The target is RsmD from an Omnitrophica bacterium, a methyltransferase that modifies guanine 966 of 16S ribosomal RNA.

Target sequence: MRITGGDFKGHFLKTARTKNVRPTREMVRKAVFDVLEGFVPGKQVLDLFSGSGAFGFEALSRGAQHVSFVENKYAAVKTIKSNIMTLKVDPRGKIIAKDVFLSLDMLEKKEEKFDIIFADPPYHKNLAKKCLLQIDNCDILNTPAMVVMEHYKKDELPNVLGTLTLWQFKQYGDSAVSFYTPV

The starting design is a 63-residue minibinder: SETPEPGDSPEMRARKRVARERRQDMRDLVRESQENGMPDSEFFRKLSALGAEIVYHKAIAEA

Structure prediction before any mutation:
């Protein structure tokens, strides 16, 4: 997978056994950061279901202060560690090698707060909605903040939750990205 | 909390009211952006300004 903008533009990041060979995934990531553009610098970022860390590393490249990568798959965690070393961003990247939902509880208990949360859950078991609902019920967001949920285009996510409200919905083939902000 | 509580001083009530008003302005900003096609950069600038006011009043209330 290729970083599309910022300080590391054009760097090729390692992926677990699956290369990013679909321009749509790179294009979706670029489009997300085009929306966020000037909001990213200096921000605290949480990358849920990180995979190889594409969103988190893009955020670092675009000036995010710090990224916490949440991923429980051993191969993916090793890949994120390798990419941190390659980009020399050790002080700006932390790996939470744990289940996402347990990680959200832990982060709240530690009173950690984030300006941007990315989530790219697998397209099954209503994980996108479950994740969004738990983020809405956790006290882990700064003011202002943005939650960026990548999900299957036909997933039915609420427009308004207790704290979060949907700002924008973007569709990219079979994928969709929903942008929520706490209000 | 931005919710009024028994025992809040008049100053604390005023600060909490300002914070709640800025959150309503955030909700109005989201609606305006969706209805009028606001440029993303303008949205984030306005959102950040409203957020800064909320944080400021919260910090003063808690000091």
């Amino acid at each position: 997978m290729r970083i599309t903008g910022g300080d590391f533009k054009g760097h090729f990041l390692k992926t677990a056994r699956t290369k990013n060979v679909r321009p749509t995934r790179e294009m979706v990531r670029k489009a997300v950061f085009d929306v966020l553009e000037g909001f990213v610098p200096g921000k605290q970022v949480l990358d849920l279901f990180s995979g190889s860390g594409a969103f988190g590393f893009e955020a670092l490249s675009r000036g995010a202060q710090h990224v916490s990568f949440v991923e429980n798959k051993y191969a993916a965690v090793k890949t994120i560690k390798s990419n941190i070393m390659t980009l020399k961003v050790d002080p700006r990247g932390k790996i939470i090698a744990k289940d996402v939902f347990l990680s959200l509880d832990m982060l709240e208990k530690k009173e950690e707060k984030f300006d941007i949360i990315f989530a790219d859950p697998p397209y099954h078991k209503n994980l996108a909605k479950k994740c969004l609902l738990q983020i809405d019920n956790c006290d882990i967001l700064n003011t202002p903040a943005m939650v960026v949920m990548e999900h299957y285009k036909k997933d039915e996510l609420p427009n308004v939750l207790g704290t979060l409200t949907l700002w924008q919905f973007k569709q990219y083939g079979d994928s969709a990205v929903s942008f929520y902000t706490p209000v | 909390s931005e919710t009024p509580e028994p025992g809040d001083s008049p100053e604390m009530r005023a600060r909490k009211r300002v914070a709640r008003e800025r959150r309503q302005d955030m909700r109005d900003l989201v609606r305006e952006s969706q209805e009028n096609g606001m440029p993303d950069s303008e949205f984030f600038r306005k959102l950040s300004a409203l957020g800064a006011e909320i944080v400021y009043h919260k910090a003063i209330a808690e000091a």

The site on the target combines helical residues (D34, V35, L36), strand residues (M146, T165, L166, W167, Q168, T181, P182) and loop residues (E37, F39, T143, P144, V183). The binder meets it with two helices. All structures and outcomes here come from computational prediction and scoring of the interface, not from measurement. Each mutant is built on and compared with the incumbent, the best design so far.

## Mutant 1: F43L

F43L is predicted to be very damaging. In the starting design, F43 on the binder's second helix rests against target W167. With leucine there, the binder cannot be placed reliably. Leucine is still hydrophobic, so the likely loss is the broad aromatic surface that suits a tryptophan partner.

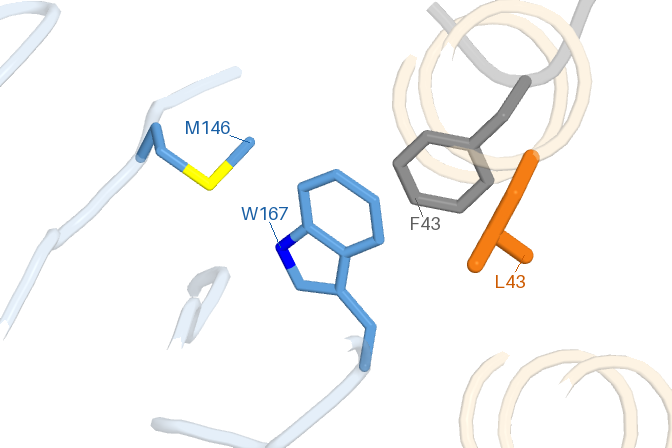
F43L near target M146 and W167, with the old side chain in gray, the new one in orange and target residues in blue. Only one of the repeated predictions is pictured each time, with dashes for its possible hydrogen bonds; a bond that most other predictions lack is treated as absent in the text.

## Mutant 2: R23T

The R23T mutant is expected to be a weaker binder. R23, on the first helix, hydrogen-bonds to target T143, whereas threonine only grazes target V183. Binder R27 also loses its bond to the V183 backbone, and binder V30 leaves target T165. Arginine's reach probably helps hold this helix in place.

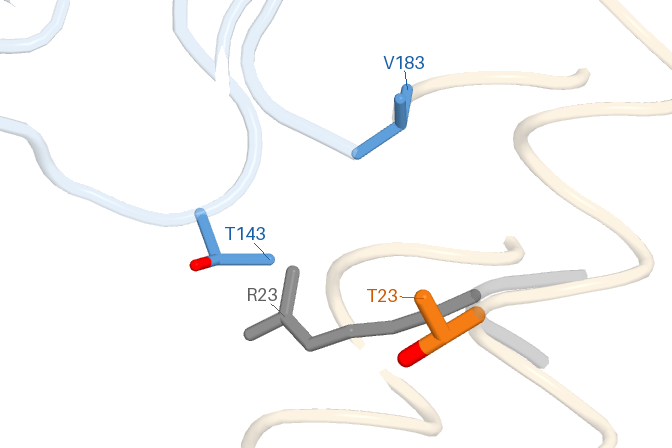
R23T with target T143 and V183.

## Mutant 3: S33M

S33M is predicted to be harmful. Serine on the first helix hydrogen-bonds to target W167, and methionine trades that bond for nonpolar contact. Binder V30 and Q34 lose their interactions with W167, and R23 loses its bond to target T143. The larger side chain may push the helix out of position.

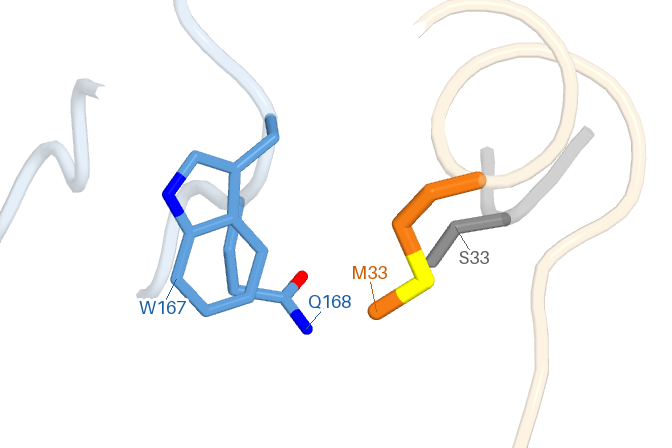
S33M beside target W167 and Q168.

## Mutant 4: R27H/V30F/I54K

With R27H/V30F/I54K, the design is expected to be a far weaker binder. In the incumbent, R27 engages target V183, V30 lies against T165 and W167, and I54 touches T143. The mutant has no trustworthy binding mode. Lost reach, added bulk or a new charge could each be responsible.

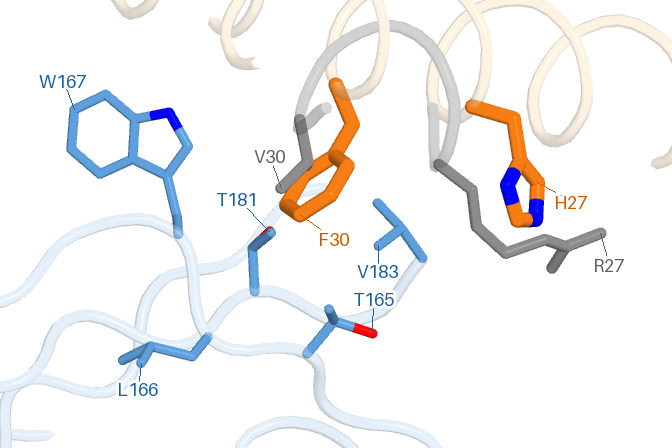
V30F and R27H among target T165, L166, W167, T181 and V183.

## Mutant 5: F43K/S48V/I54V

F43K/S48V/I54V is predicted to be severely damaging, and its placement is uncertain. Lysine replaces the ring against target W167, valine replaces a serine that brushes target F39 and P144, and the side chain beside target T143 shrinks. Losing F43 is a plausible cause, though these second-helix edits cannot be separated.

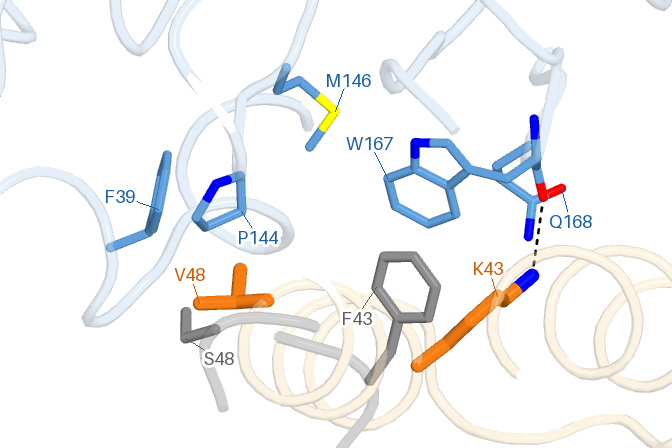
F43K and S48V with target F39, P144, M146, W167 and Q168.

## Mutant 6: V30L/F43L/L47F

A much weaker binder is expected from V30L/F43L/L47F. Binder V30 and F43 originally share target W167, while L47 sits against target P144. All three positions stay hydrophobic, yet no dependable complex emerges. Enlarging the neighbors does not appear to make up for F43L.

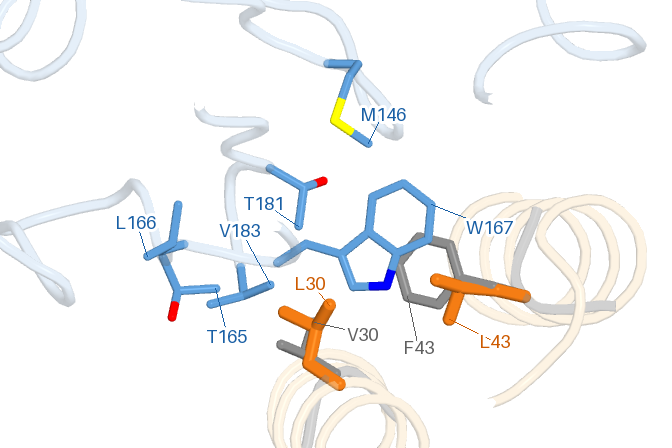
V30L and F43L, overlaid on the earlier design's pose, near target M146, T165, W167 and T181.

## Mutant 7: F43L/L47M/S48I

The combination F43L/L47M/S48I is predicted to be very harmful. It puts flexible methionine and bulky isoleucine where the second helix faces target P144 and F39, and the binder's position again becomes uncertain. F43L does that alone, so little can be learned about the other edits.

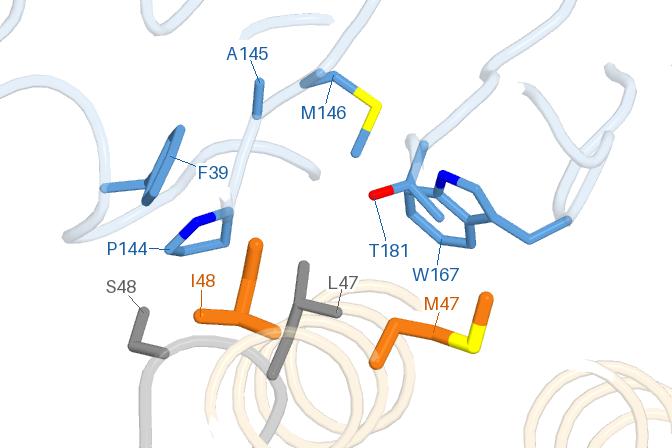
L47M and S48I near target F39, P144, M146 and W167.

## Mutant 8: F43D

F43D is predicted to be highly damaging, with no reliable docking. Aspartate removes the ring from target W167 and offers a short, charged group that is costly to bury. Together with the leucine result, this suggests that the position needs a large aromatic side chain.

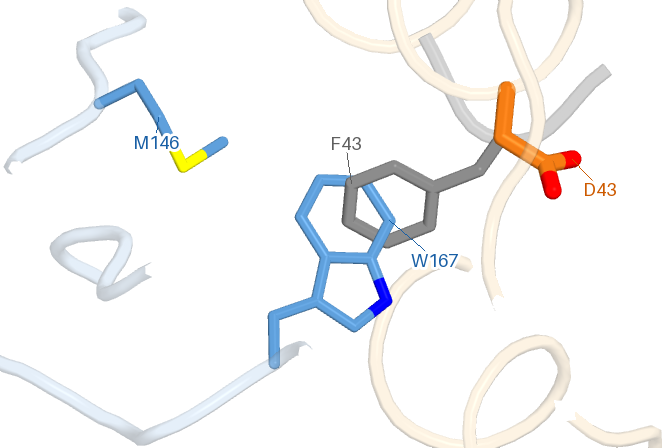
F43D next to target M146 and W167.

## Mutant 9: D40N

The D40N mutant is expected to be a stronger binder and becomes the incumbent. On the second helix, asparagine keeps aspartate's contact with target W167 and its hydrogen bond to Q168, while binder F44 loses touch with target V35. The contacts do not explain the gain. Removing a negative charge near the target's acidic D34 may help, as may the lower cost of burying a neutral group.

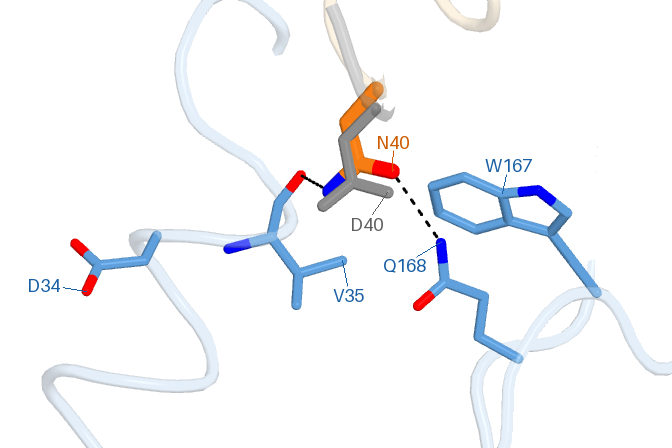
D40N with target D34, V35, W167 and Q168.

## Mutant 10: Q34D

For Q34D, the prediction is a far weaker binder. The binder's Q34, on the first helix, hydrogen-bonds to the backbone of target L166 and W167. Aspartate makes no lasting contact, and the binder shifts. It is shorter and cannot donate hydrogen bonds, so it probably cannot pair with the strand as glutamine does.

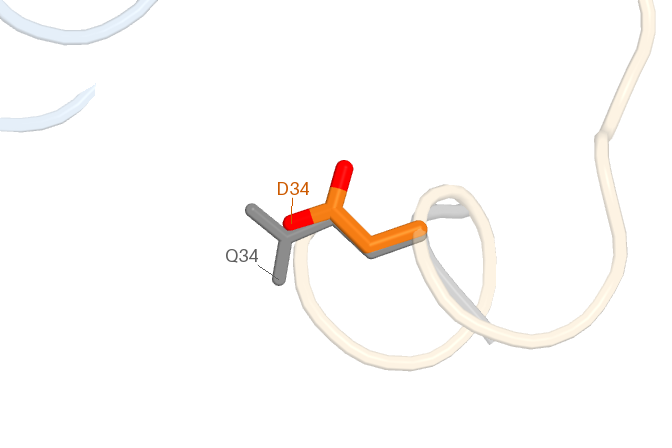
Q34D, with the old binder overlaid on the new pose and no target residue near enough to draw.

## Mutant 11: M26L/N40Y/G51L

M26L/N40Y/G51L is predicted to be strongly harmful. The binder adopts a different pose, with position 26 moving from target V183 to V160 and L51 now meeting V183. Y40 gives up the bond to target Q168, lies among P144, M146, W167 and T181, and hydrogen-bonds to T181 and the A145 backbone. The added bulk may not fit the original arrangement, and the new contacts evidently do not compensate.

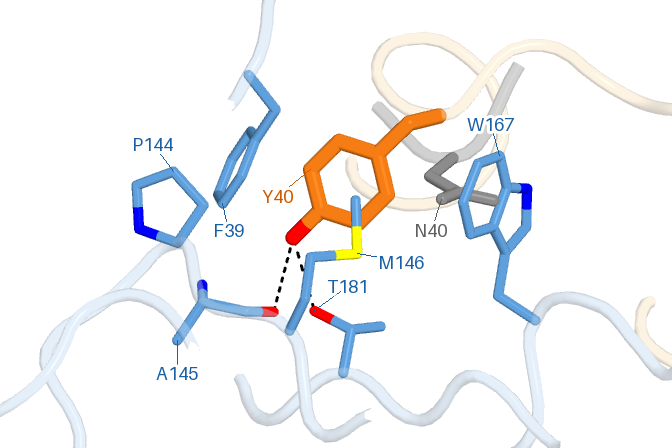
N40Y near target P144, A145, M146, W167 and T181, with the old binder overlaid on the new pose.

## Mutant 12: M26F

M26F is expected to give a much weaker binder. Methionine on the first helix touches target V183, and phenylalanine extends that contact to T143 and P182. However, binder R27 loses its hydrogen bond to the V183 backbone. The rigid ring may disturb a fit that flexible methionine allows.

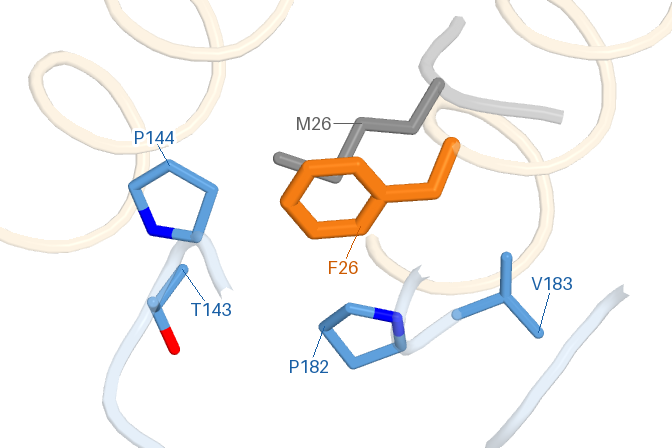
M26F among target T143, P144, P182 and V183.

## Mutant 13: E11K/F44L/K46R

E11K/F44L/K46R is predicted to be advantageous, so it becomes the incumbent, with N40 retained. Binder positions 11 and 46 make no persistent target contact before or after. L44 keeps phenylalanine's contacts with target L36, F39 and W167 but not M146. Binder N40 gains target V35, while V30 loses W167. Leucine may let the second helix settle better, or the added positive charge may suit nearby acidic target residues, but no edit is isolated.

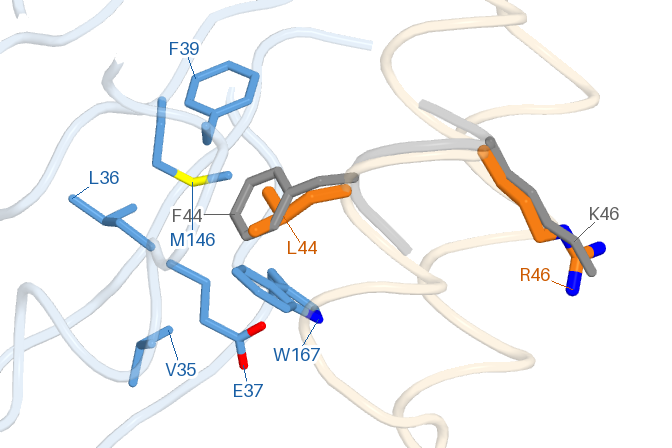
F44L and K46R with target V35, L36, E37, F39, M146 and W167.

## Mutant 14: S33F/N40E/S41N

The S33F/N40E/S41N mutant is expected to be a far weaker binder and has no credible pose. S33F removes the hydroxyl that bonds to target W167, N40E returns a negative charge to the position beside V35 and Q168, and S41N enlarges a residue that skims E37. Earlier mutants make the first two edits suspect, without settling the cause.

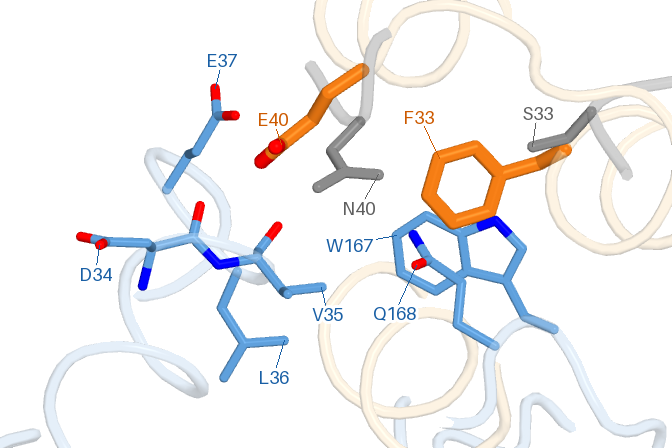
N40E and S33F, overlaid on the earlier design's pose, near target D34, V35, E37, W167 and Q168.

## Mutant 15: N40S

N40S is predicted to be tolerated, with essentially no change, and the incumbent keeps N40. Like asparagine, serine touches target V35 and W167 and hydrogen-bonds to Q168. A small, neutral, polar side chain seems to be enough here.

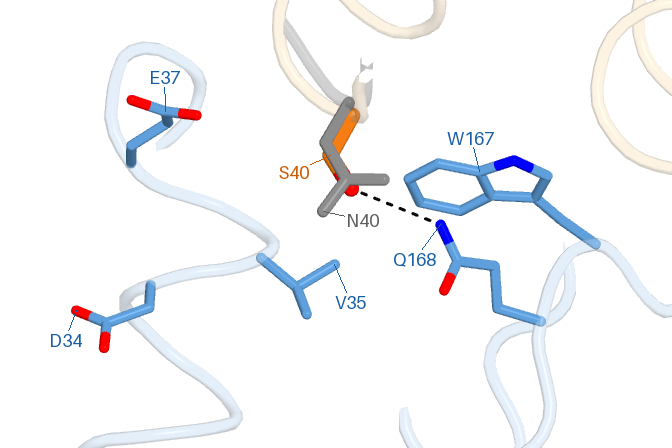
N40S with target D34, V35, E37, W167 and Q168.

## Mutant 16: S41D/F43L/L47M

S41D/F43L/L47M is predicted to be very damaging. Binder D41 brings a like charge close to target E37, and position 47 moves from target P144 to T181. L43 still touches target W167 and L44 gains M146, but binder S33, Q34 and N40 all lose interactions with W167. Charge repulsion and the missing ring may both contribute.

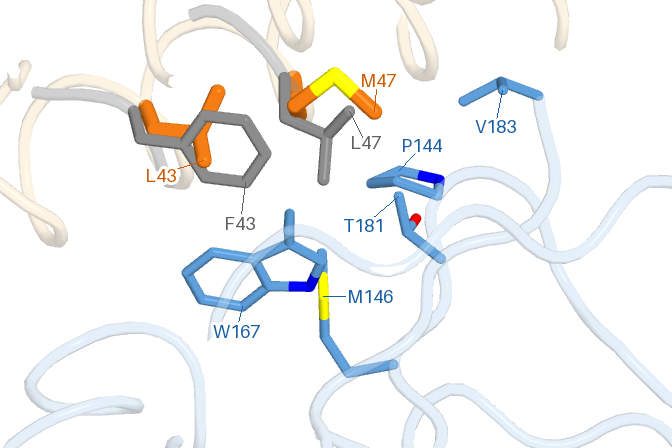
L47M and F43L near target P144, M146, W167, T181 and V183.

## Mutant 17: E53D

E53D is predicted to be harmless, performing about as well as the incumbent, and is not carried forward. Neither acid at this second-helix position holds a contact with the target, so shortening it probably matters little.

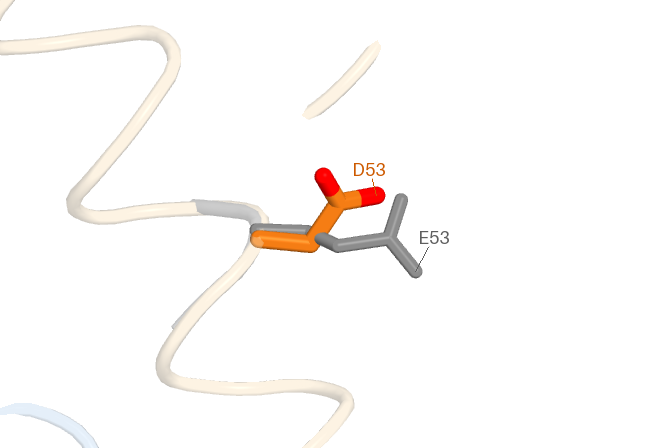
E53D, with no target residue close enough to draw.

## What this target wants

The best design overall is mutant 13, which carries E11K/D40N/F44L/K46R. It is expected to be a far stronger binder than the starting design, and its interface is predicted with confidence.

Final sequence: SETPEPGDSPKMRARKRVARERRQDMRDLVRESQENGMPNSEFLRRLSALGAEIVYHKAIAEA

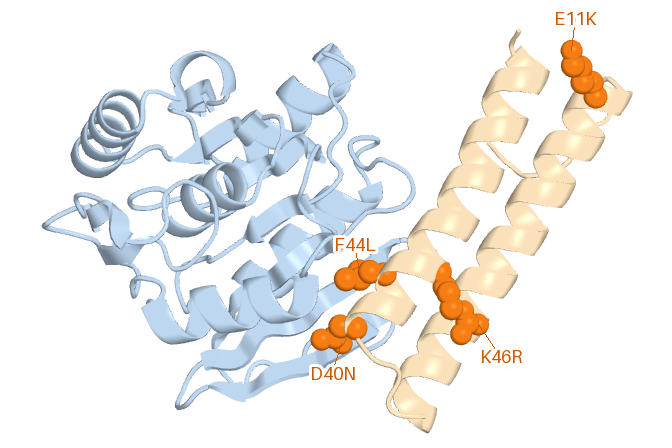
The whole final complex, with the target in pale blue, the binder in pale orange and side chains that differ from the start as orange spheres.

The predictions favor an interface built around target W167. On the binder, that means aromatic phenylalanine at 43, small hydrogen-bonding serine at 33, and glutamine at 34 to reach the backbone of target L166 and W167. Binder position 40 does best with neutral asparagine or serine, bonded to target Q168.

Around target T143 and V183, the predictions favor the binder's long R23 and flexible M26, with R27 bonding to the V183 backbone. Hydrophobic binder residues complete the interface: L44 against target L36, F39 and W167, L47 against P144, and I54 against T143. Positions 27, 44, 47 and 54 change only alongside other edits, so their preferences are less certain.

The predictions argue against removing the ring at binder position 43, shortening 23 or 34, and adding bulk at 26 or 33. They also suggest avoiding acidic side chains at 40 and 41, near the target's D34 and E37. Extra contacts are not favored when they come at the expense of the hydrogen bonds that position the helices.